Mutations in a minibinder against a MarR family regulator

The target was a DNA-binding MarR family transcriptional regulator from Actinomycetes.

Target sequence: MTHDTPPGSARPDHTARDLRIAVGRLARQIRRLYGVADSASDLTFTELAVLSRLHRRGPSTSAELADSEQITPQAIGTTLGALARRDLIAREPDPRDGRKIVSRLTEAGLRAHDDRTQAVTERLERALGDALDDRERRLLAEALPLLERVADRL

Starting binder sequence: GRKLTESEKLAIEQEIEKRNDKIAKEYRMFLSKLVDAGVLTQREADNKYLALVNPLDDRYDYIPRNL

All structures and binding effects reported here were predicted by computation, not measured.

Round 1. Once p.Leu10Tyr, p.Ser32Arg, p.Tyr49His and p.Val53Ser were made in the starting binder, the predicted interaction was severely undermined. The variant had no reliable placement on the target. Previously, Ser32 in binder helix 1 had rested on target Ile71 and hydrogen-bonded to target Thr72, while Tyr49 in helix 2 had lain against target Phe45. Arginine may have been too long for the serine's site, but no mutation could be blamed individually. The starting sequence remained the working design.

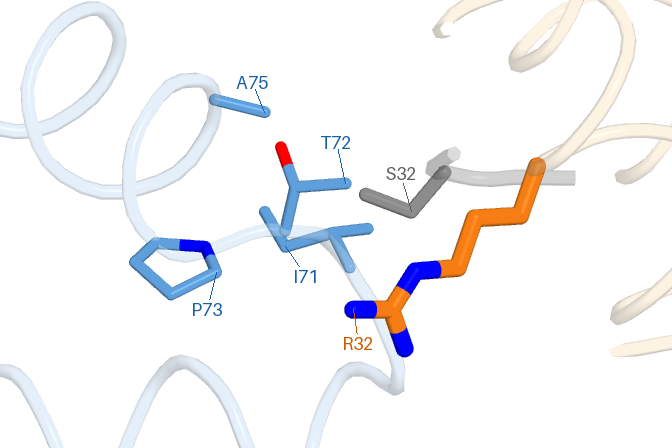
The p.Ser32Arg site near target Ile71, Thr72, Pro73 and Ala75, with the old side chain gray, the new one orange and target residues blue. Dashes in these pictures mark polar contacts in a single prediction; a bond that most other predictions lack is treated as absent in the text.

Round 2. The variant carrying p.Ser7Leu, p.Arg28Asp, p.Ser32Asp and p.Asp61Asn showed greatly reduced predicted binding and was dropped. Its position on the target was uncertain. Binder Arg28, in helix 1, had packed against target Phe45, Gln70 and Ile71, hydrogen-bonded to Thr46 and formed a salt bridge with Glu69. A short, acidic aspartate would plausibly lose that reach and repel Glu69, although Ser32 was replaced at the same time.

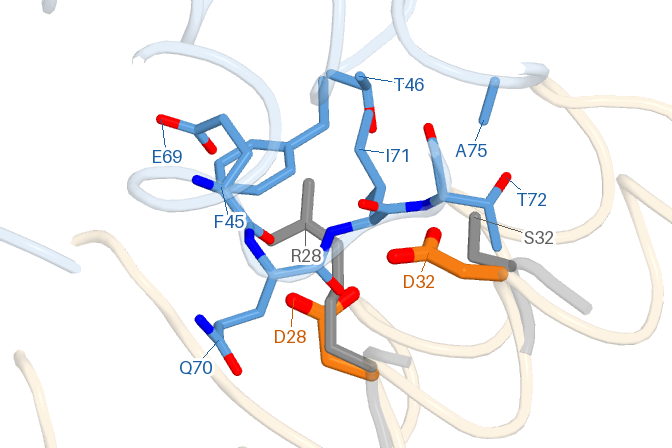
The p.Arg28Asp and p.Ser32Asp sites near target Phe45, Thr46 and Glu69 to Thr72, with the variant laid onto the earlier pose.

Round 3. For the binder in complex with the target, p.Lys3Arg was predicted to be roughly affinity-neutral. The pose shifted, but neither basic side chain at this binder loop position made lasting contact with the target. The working design kept Lys3.

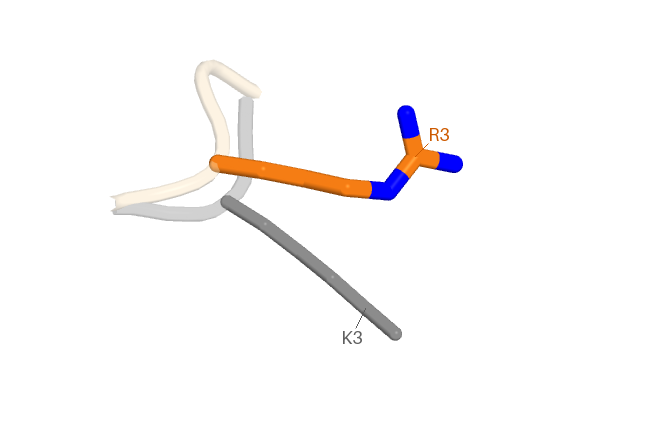
The p.Lys3Arg site, with the old binder laid onto the new pose and no target residue close enough to draw.

Round 4. With p.Lys33Leu tested against it, the working design remained the better predicted binder. Lys33 in helix 1 had only grazed target Thr72, whereas leucine packed against it. The pose also moved, and binder Asp58 gained a salt bridge to target Arg25. These added contacts did not explain the decline, and Lys33 was retained.

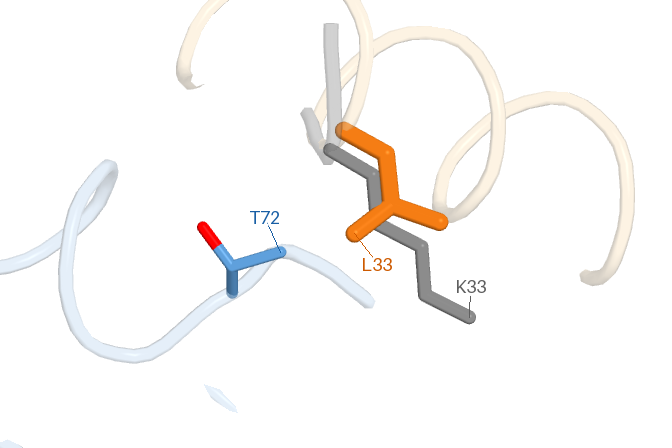
The p.Lys33Leu site beside target Thr72.

Round 5. Relative to the working design, p.Ile23Ala, p.Asp36Thr, p.Pro64Val and p.Arg65Gln together made a better predicted binder. In helix 1, position 23 stayed clear of the target, and Thr36 kept the aspartate's hydrogen bond to target Thr72 and its packing on Gln74. In helix 2, positions 64 and 65 had lacked steady contacts. Now Val64 offered a hydrophobic partner to target Ile21, and Gln65 brushed Ile21 and Arg25.

The pose shifted, adding hydrogen bonds from binder Arg28 to the target Glu69 backbone and from the binder Asn54 backbone to target Arg32. It also brought binder Lys9 near the similarly charged target Arg17. The new hydrophobic contact may have helped, but no mutation was tested alone. All four entered the working design.

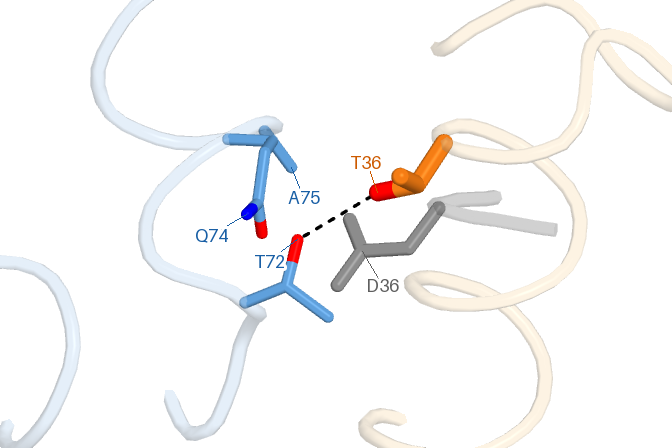
The p.Asp36Thr site near target Thr72, Gln74 and Ala75.

Round 6. The prediction for p.Met29Leu was a probable impairment. Met29 in helix 1 had stretched across target Gln70, Ile71 and Thr72. Leucine preserved the backbone hydrogen bond with Gln70 but packed only on Ile71. A flexible, unbranched side chain seemed to cover this target loop better, and Met29 stayed.

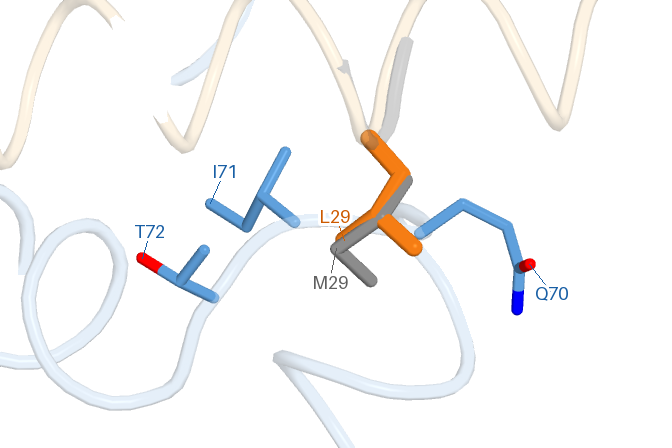
The p.Met29Leu site against target Gln70, Ile71 and Thr72.

Round 7. Once p.Glu13Lys was introduced, the modelled interaction was sharply weakened. Glu13 in helix 1 had formed salt bridges with target Arg17 and Arg20. Lysine packed on target Ile21 but placed a positive charge near Arg17. Binder Glu17 picked up Arg20, and binder Lys9 no longer sat close to Arg17, yet these adjustments apparently could not offset the charge reversal. Glu13 was kept.

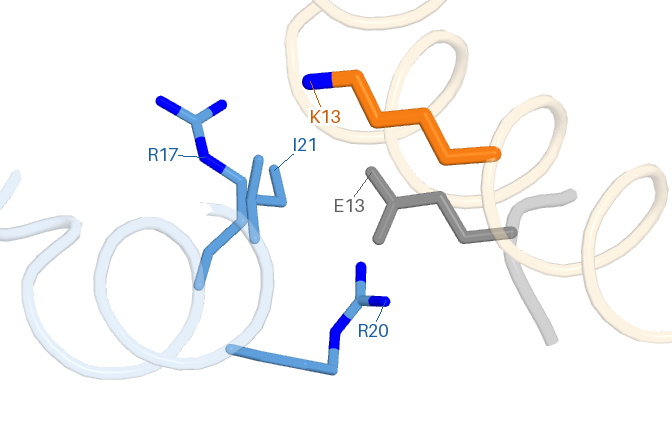
The p.Glu13Lys site near target Arg17, Arg20 and Ile21.

Round 8. The p.Lys9Tyr variant showed reduced predicted binding. Tyrosine removed a positive charge from helix 1 near target Arg17 and made only glancing contact there, while binder Glu6 gained a salt bridge to target Arg20. Both changes looked electrostatically helpful, so the contacts left the loss unexplained. Lys9 stayed.

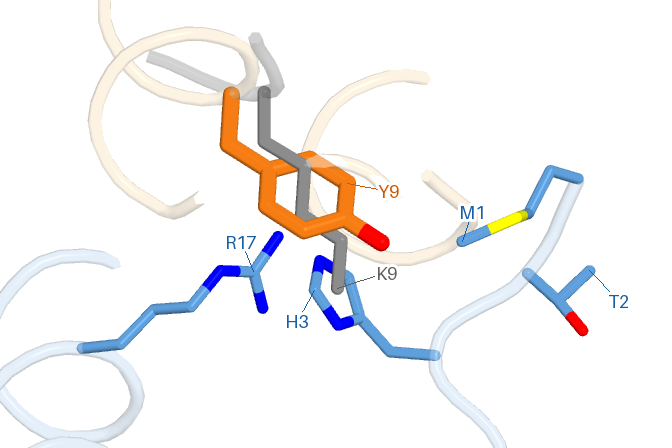
The p.Lys9Tyr site near target Arg17 and the N-terminal Met1, Thr2 and His3.

Round 9. In the complex, the combination of p.Leu10Tyr, p.Glu13Lys, p.Leu50Glu and p.Asp61Thr was predicted to be strongly affinity-reducing. No dependable binding arrangement emerged. Leu10 had only skimmed target Arg20, but in helix 2, Leu50 had packed on target Gly35 and Phe45, and Asp61 had formed a salt bridge with target Arg28. The charge reversal at position 13 had already been costly alone. Charging a hydrophobic contact and removing another acid may have added to it. The set was discarded.

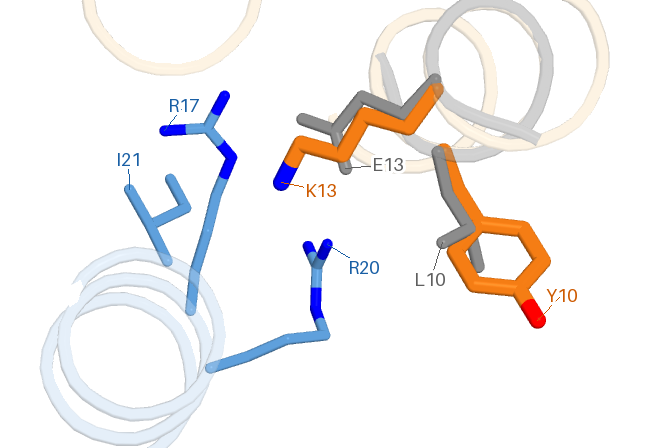
The p.Leu10Tyr and p.Glu13Lys sites near target Arg17, Arg20 and Ile21, with the variant laid onto the earlier pose.

Round 10. When p.Tyr60Gln was tried, the working design was by far the better predicted binder. Tyr60 in helix 2 had packed against target Arg28, which glutamine hardly reached. An aromatic ring offers arginine a broad face and can attract its positive charge, which probably made tyrosine valuable here. It was retained.

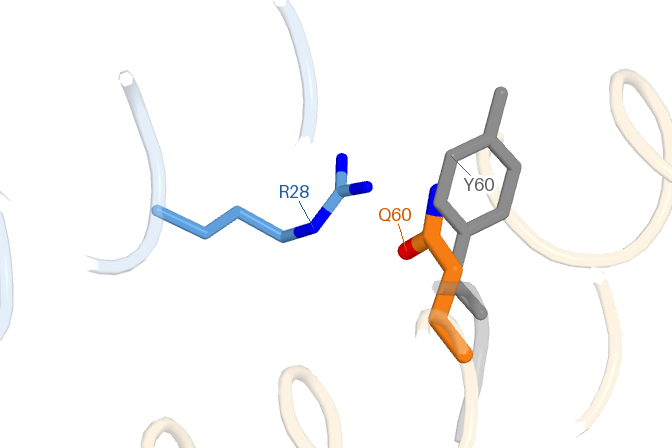
The p.Tyr60Gln site beside target Arg28.

Round 11. Compared with the working design, p.Glu6Tyr, p.Leu10Trp, p.Lys25Leu and p.Tyr60Lys gave a much poorer predicted binder. Position 6 in helix 1 lost its salt bridge to target Arg17, Trp10 found no steady partner, and Leu25 packed on target Gln70 as lysine had. Lys60 lost contact with target Arg28, consistent with the aromatic preference suggested by round 10, although its share could not be separated. New salt bridges from binder Arg43 to target Asp38 and from binder Asp57 to target Arg31 did not compensate. Nothing was carried forward.

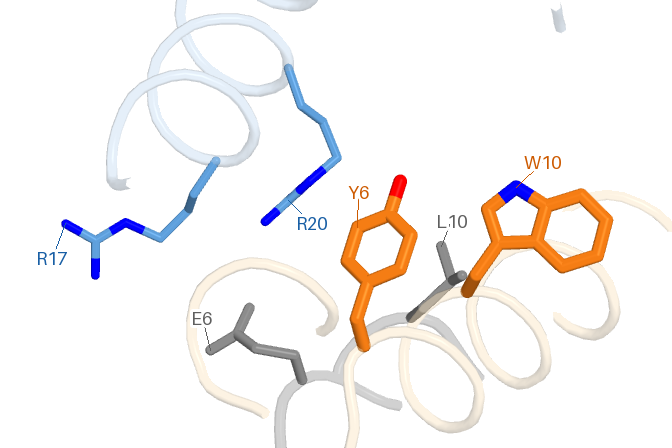
The p.Glu6Tyr and p.Leu10Trp sites near target Arg17 and Arg20.

Round 12. For p.Thr36Pro, the computed outcome was a probable impairment. Proline still packed on target Gln74 but lacked the hydroxyl to hydrogen-bond with Thr72, and binder Ser32 also lost its side-chain bond to that residue. Binder Lys33 settled against Thr72 and binder Asp57 paired with target Arg31. The lost hydrogen bonds, perhaps with distortion of helix 1, seemed to outweigh these gains. Thr36 stayed.

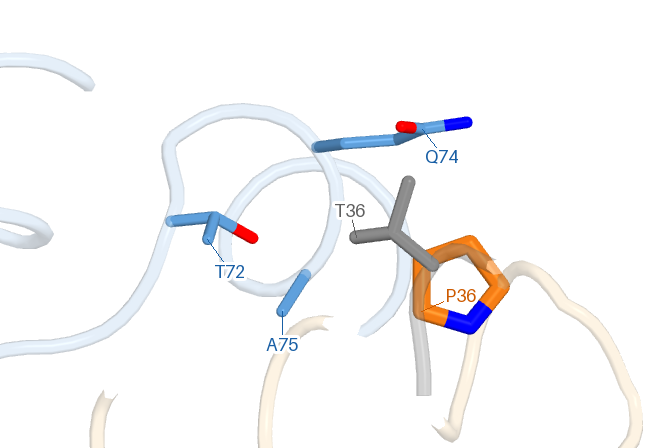
The p.Thr36Pro site near target Thr72, Gln74 and Ala75.

Round 13. Once p.Asp46Gly was made, the predicted interaction was badly undermined. The model no longer placed the binder with confidence. Asp46 in helix 2 had hydrogen-bonded to the backbone of target Phe45 and Thr46 and to the Thr46 side chain, while packing on Phe45. A carboxylate suits the exposed backbone amides at the start of a helix, so glycine probably removed an anchor and may also have loosened the binder's own helix. Asp46 was kept.

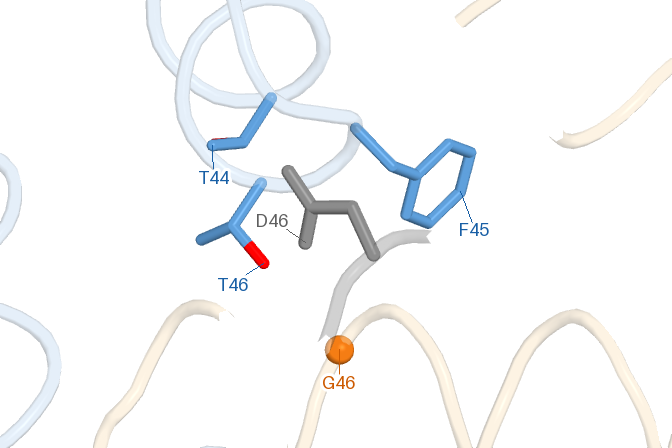
The p.Asp46Gly site near target Thr44, Phe45 and Thr46.

Round 14. The p.Pro55Ala variant showed improved predicted binding. Neither residue made steady contact with the target, so direct contacts did not account for the gain. Proline interrupts helical hydrogen bonding, and alanine may have let helix 2 present its neighboring side chains more favorably. Ala55 joined the working design.

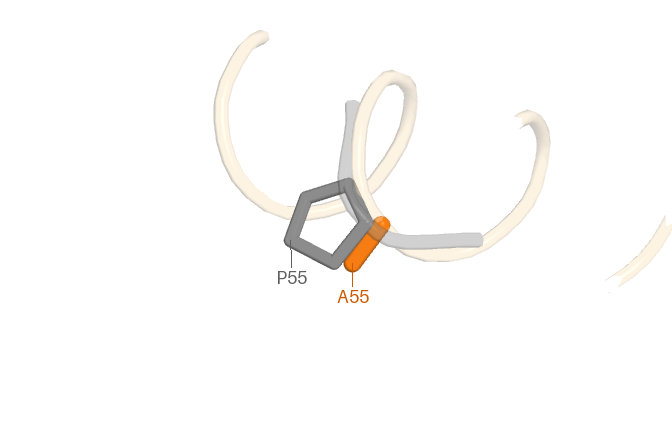
The p.Pro55Ala site, with no target residue close enough to draw.

Round 15. For the complex, p.Asp57Leu was computed to be an affinity-reducing change. Aspartate and leucine both packed on target Arg28 from helix 2, so the contacts did not distinguish them. Losing a negative charge near target Arg28 and Arg31 was a possible cause. Asp57 stayed.

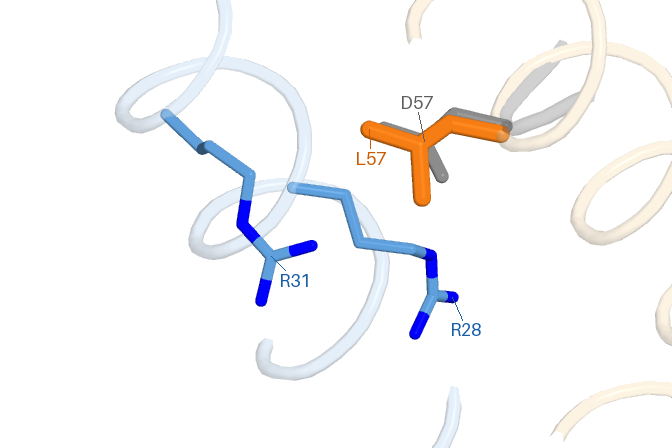
The p.Asp57Leu site near target Arg28 and Arg31.

Round 16. Set against p.Met29Lys, p.Ser32Glu, p.Thr36Glu and p.Leu50Met, the working design remained much the better predicted binder. Lys29 lost the methionine's hold on the target's Gln70 to Thr72 loop. Glu32 packed on target Ile71 and Ala75, and Glu36 on Gln74, but neither hydrogen-bonded to Thr72. Met50 still lay against target Phe45. Binder Asp46 gained a hydrogen bond to target Thr44, while binder Arg28 lost target Phe45 and its Glu69 salt bridge, and binder Gln42 lost its hydrogen bond to target Thr46. Together, the long charged residues seemed to fit the loop poorly, and the set was dropped.

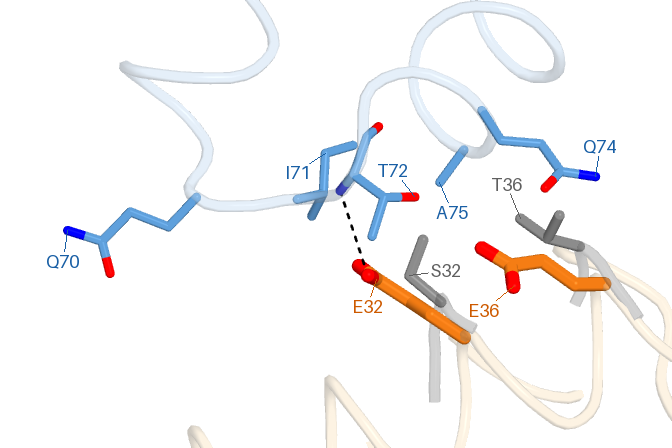
The p.Ser32Glu and p.Thr36Glu sites near target Gln70, Ile71, Thr72, Gln74 and Ala75.

Round 17. Relative to the working design, p.Glu6Thr, p.Glu13Asp, p.Arg43Tyr and p.Asp46Glu made a far poorer predicted binder. Asp13 and Glu46 preserved their predecessors' contacts. Thr6, however, lost the salt bridge to target Arg17. In helix 2, Tyr43 gave up the arginine's hydrogen bonds to the target Ser41 and Asp42 backbone and its packing on Thr44, and binder Gln42 stopped packing on target Thr46. Binder Glu17 gained a salt bridge to target Arg20. The losses at positions 6 and 43 were plausible causes, but the altered acid lengths could also have mattered. None was adopted.

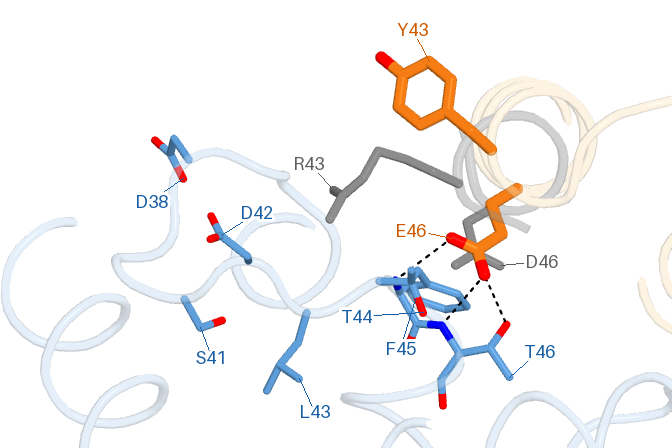
The p.Asp46Glu and p.Arg43Tyr sites near target Asp38 and Ser41 to Thr46.

The best design overall came from round 14 and carried p.Ile23Ala, p.Asp36Thr, p.Pro55Ala, p.Pro64Val and p.Arg65Gln. It was predicted to bind far better than the starting design, with a confidently modelled interface.

Final binder sequence: GRKLTESEKLAIEQEIEKRNDKAAKEYRMFLSKLVTAGVLTQREADNKYLALVNALDDRYDYIVQNL

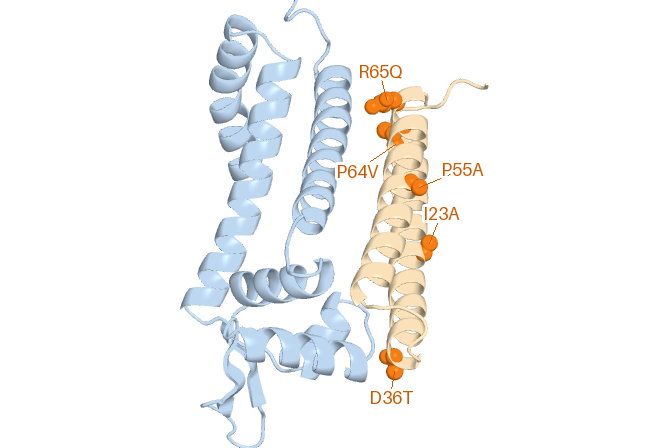
The whole final complex, with the target pale blue, the binder pale orange and side chains that differ from the start as orange spheres.

Around target Phe45 and Thr46, the predictions favored a hydrogen-bonding acid at binder position 46, supported by polar Gln42 and Arg43 and by packing from Tyr49 and Leu50. Along the target's Glu69 to Gln74 stretch, they favored a long basic residue at binder position 28, flexible methionine at 29, and small hydrogen-bonding residues at 32 and 36. Among these, only positions 29, 36 and 46 were tested singly.

Against the target's arginine-rich helix, the predictions favored acids at binder positions 13 and 57 and an aromatic ring at 60. The final model also paired binder Glu6, Asp58 and Asp61 with target Arg17, Arg32 and Arg28, respectively, and packed binder Val64 on target Ile21. Away from the contacts, alanine was preferred to proline at binder position 55.

The clearest things to avoid were a positive charge at binder position 13, loss of the side chain at 46 and loss of the ring at 60, followed by leucine at 29 or 57 and proline at 36. Adding a contact or removing an apparent repulsion, as at positions 33 and 9, did not guarantee better predicted binding.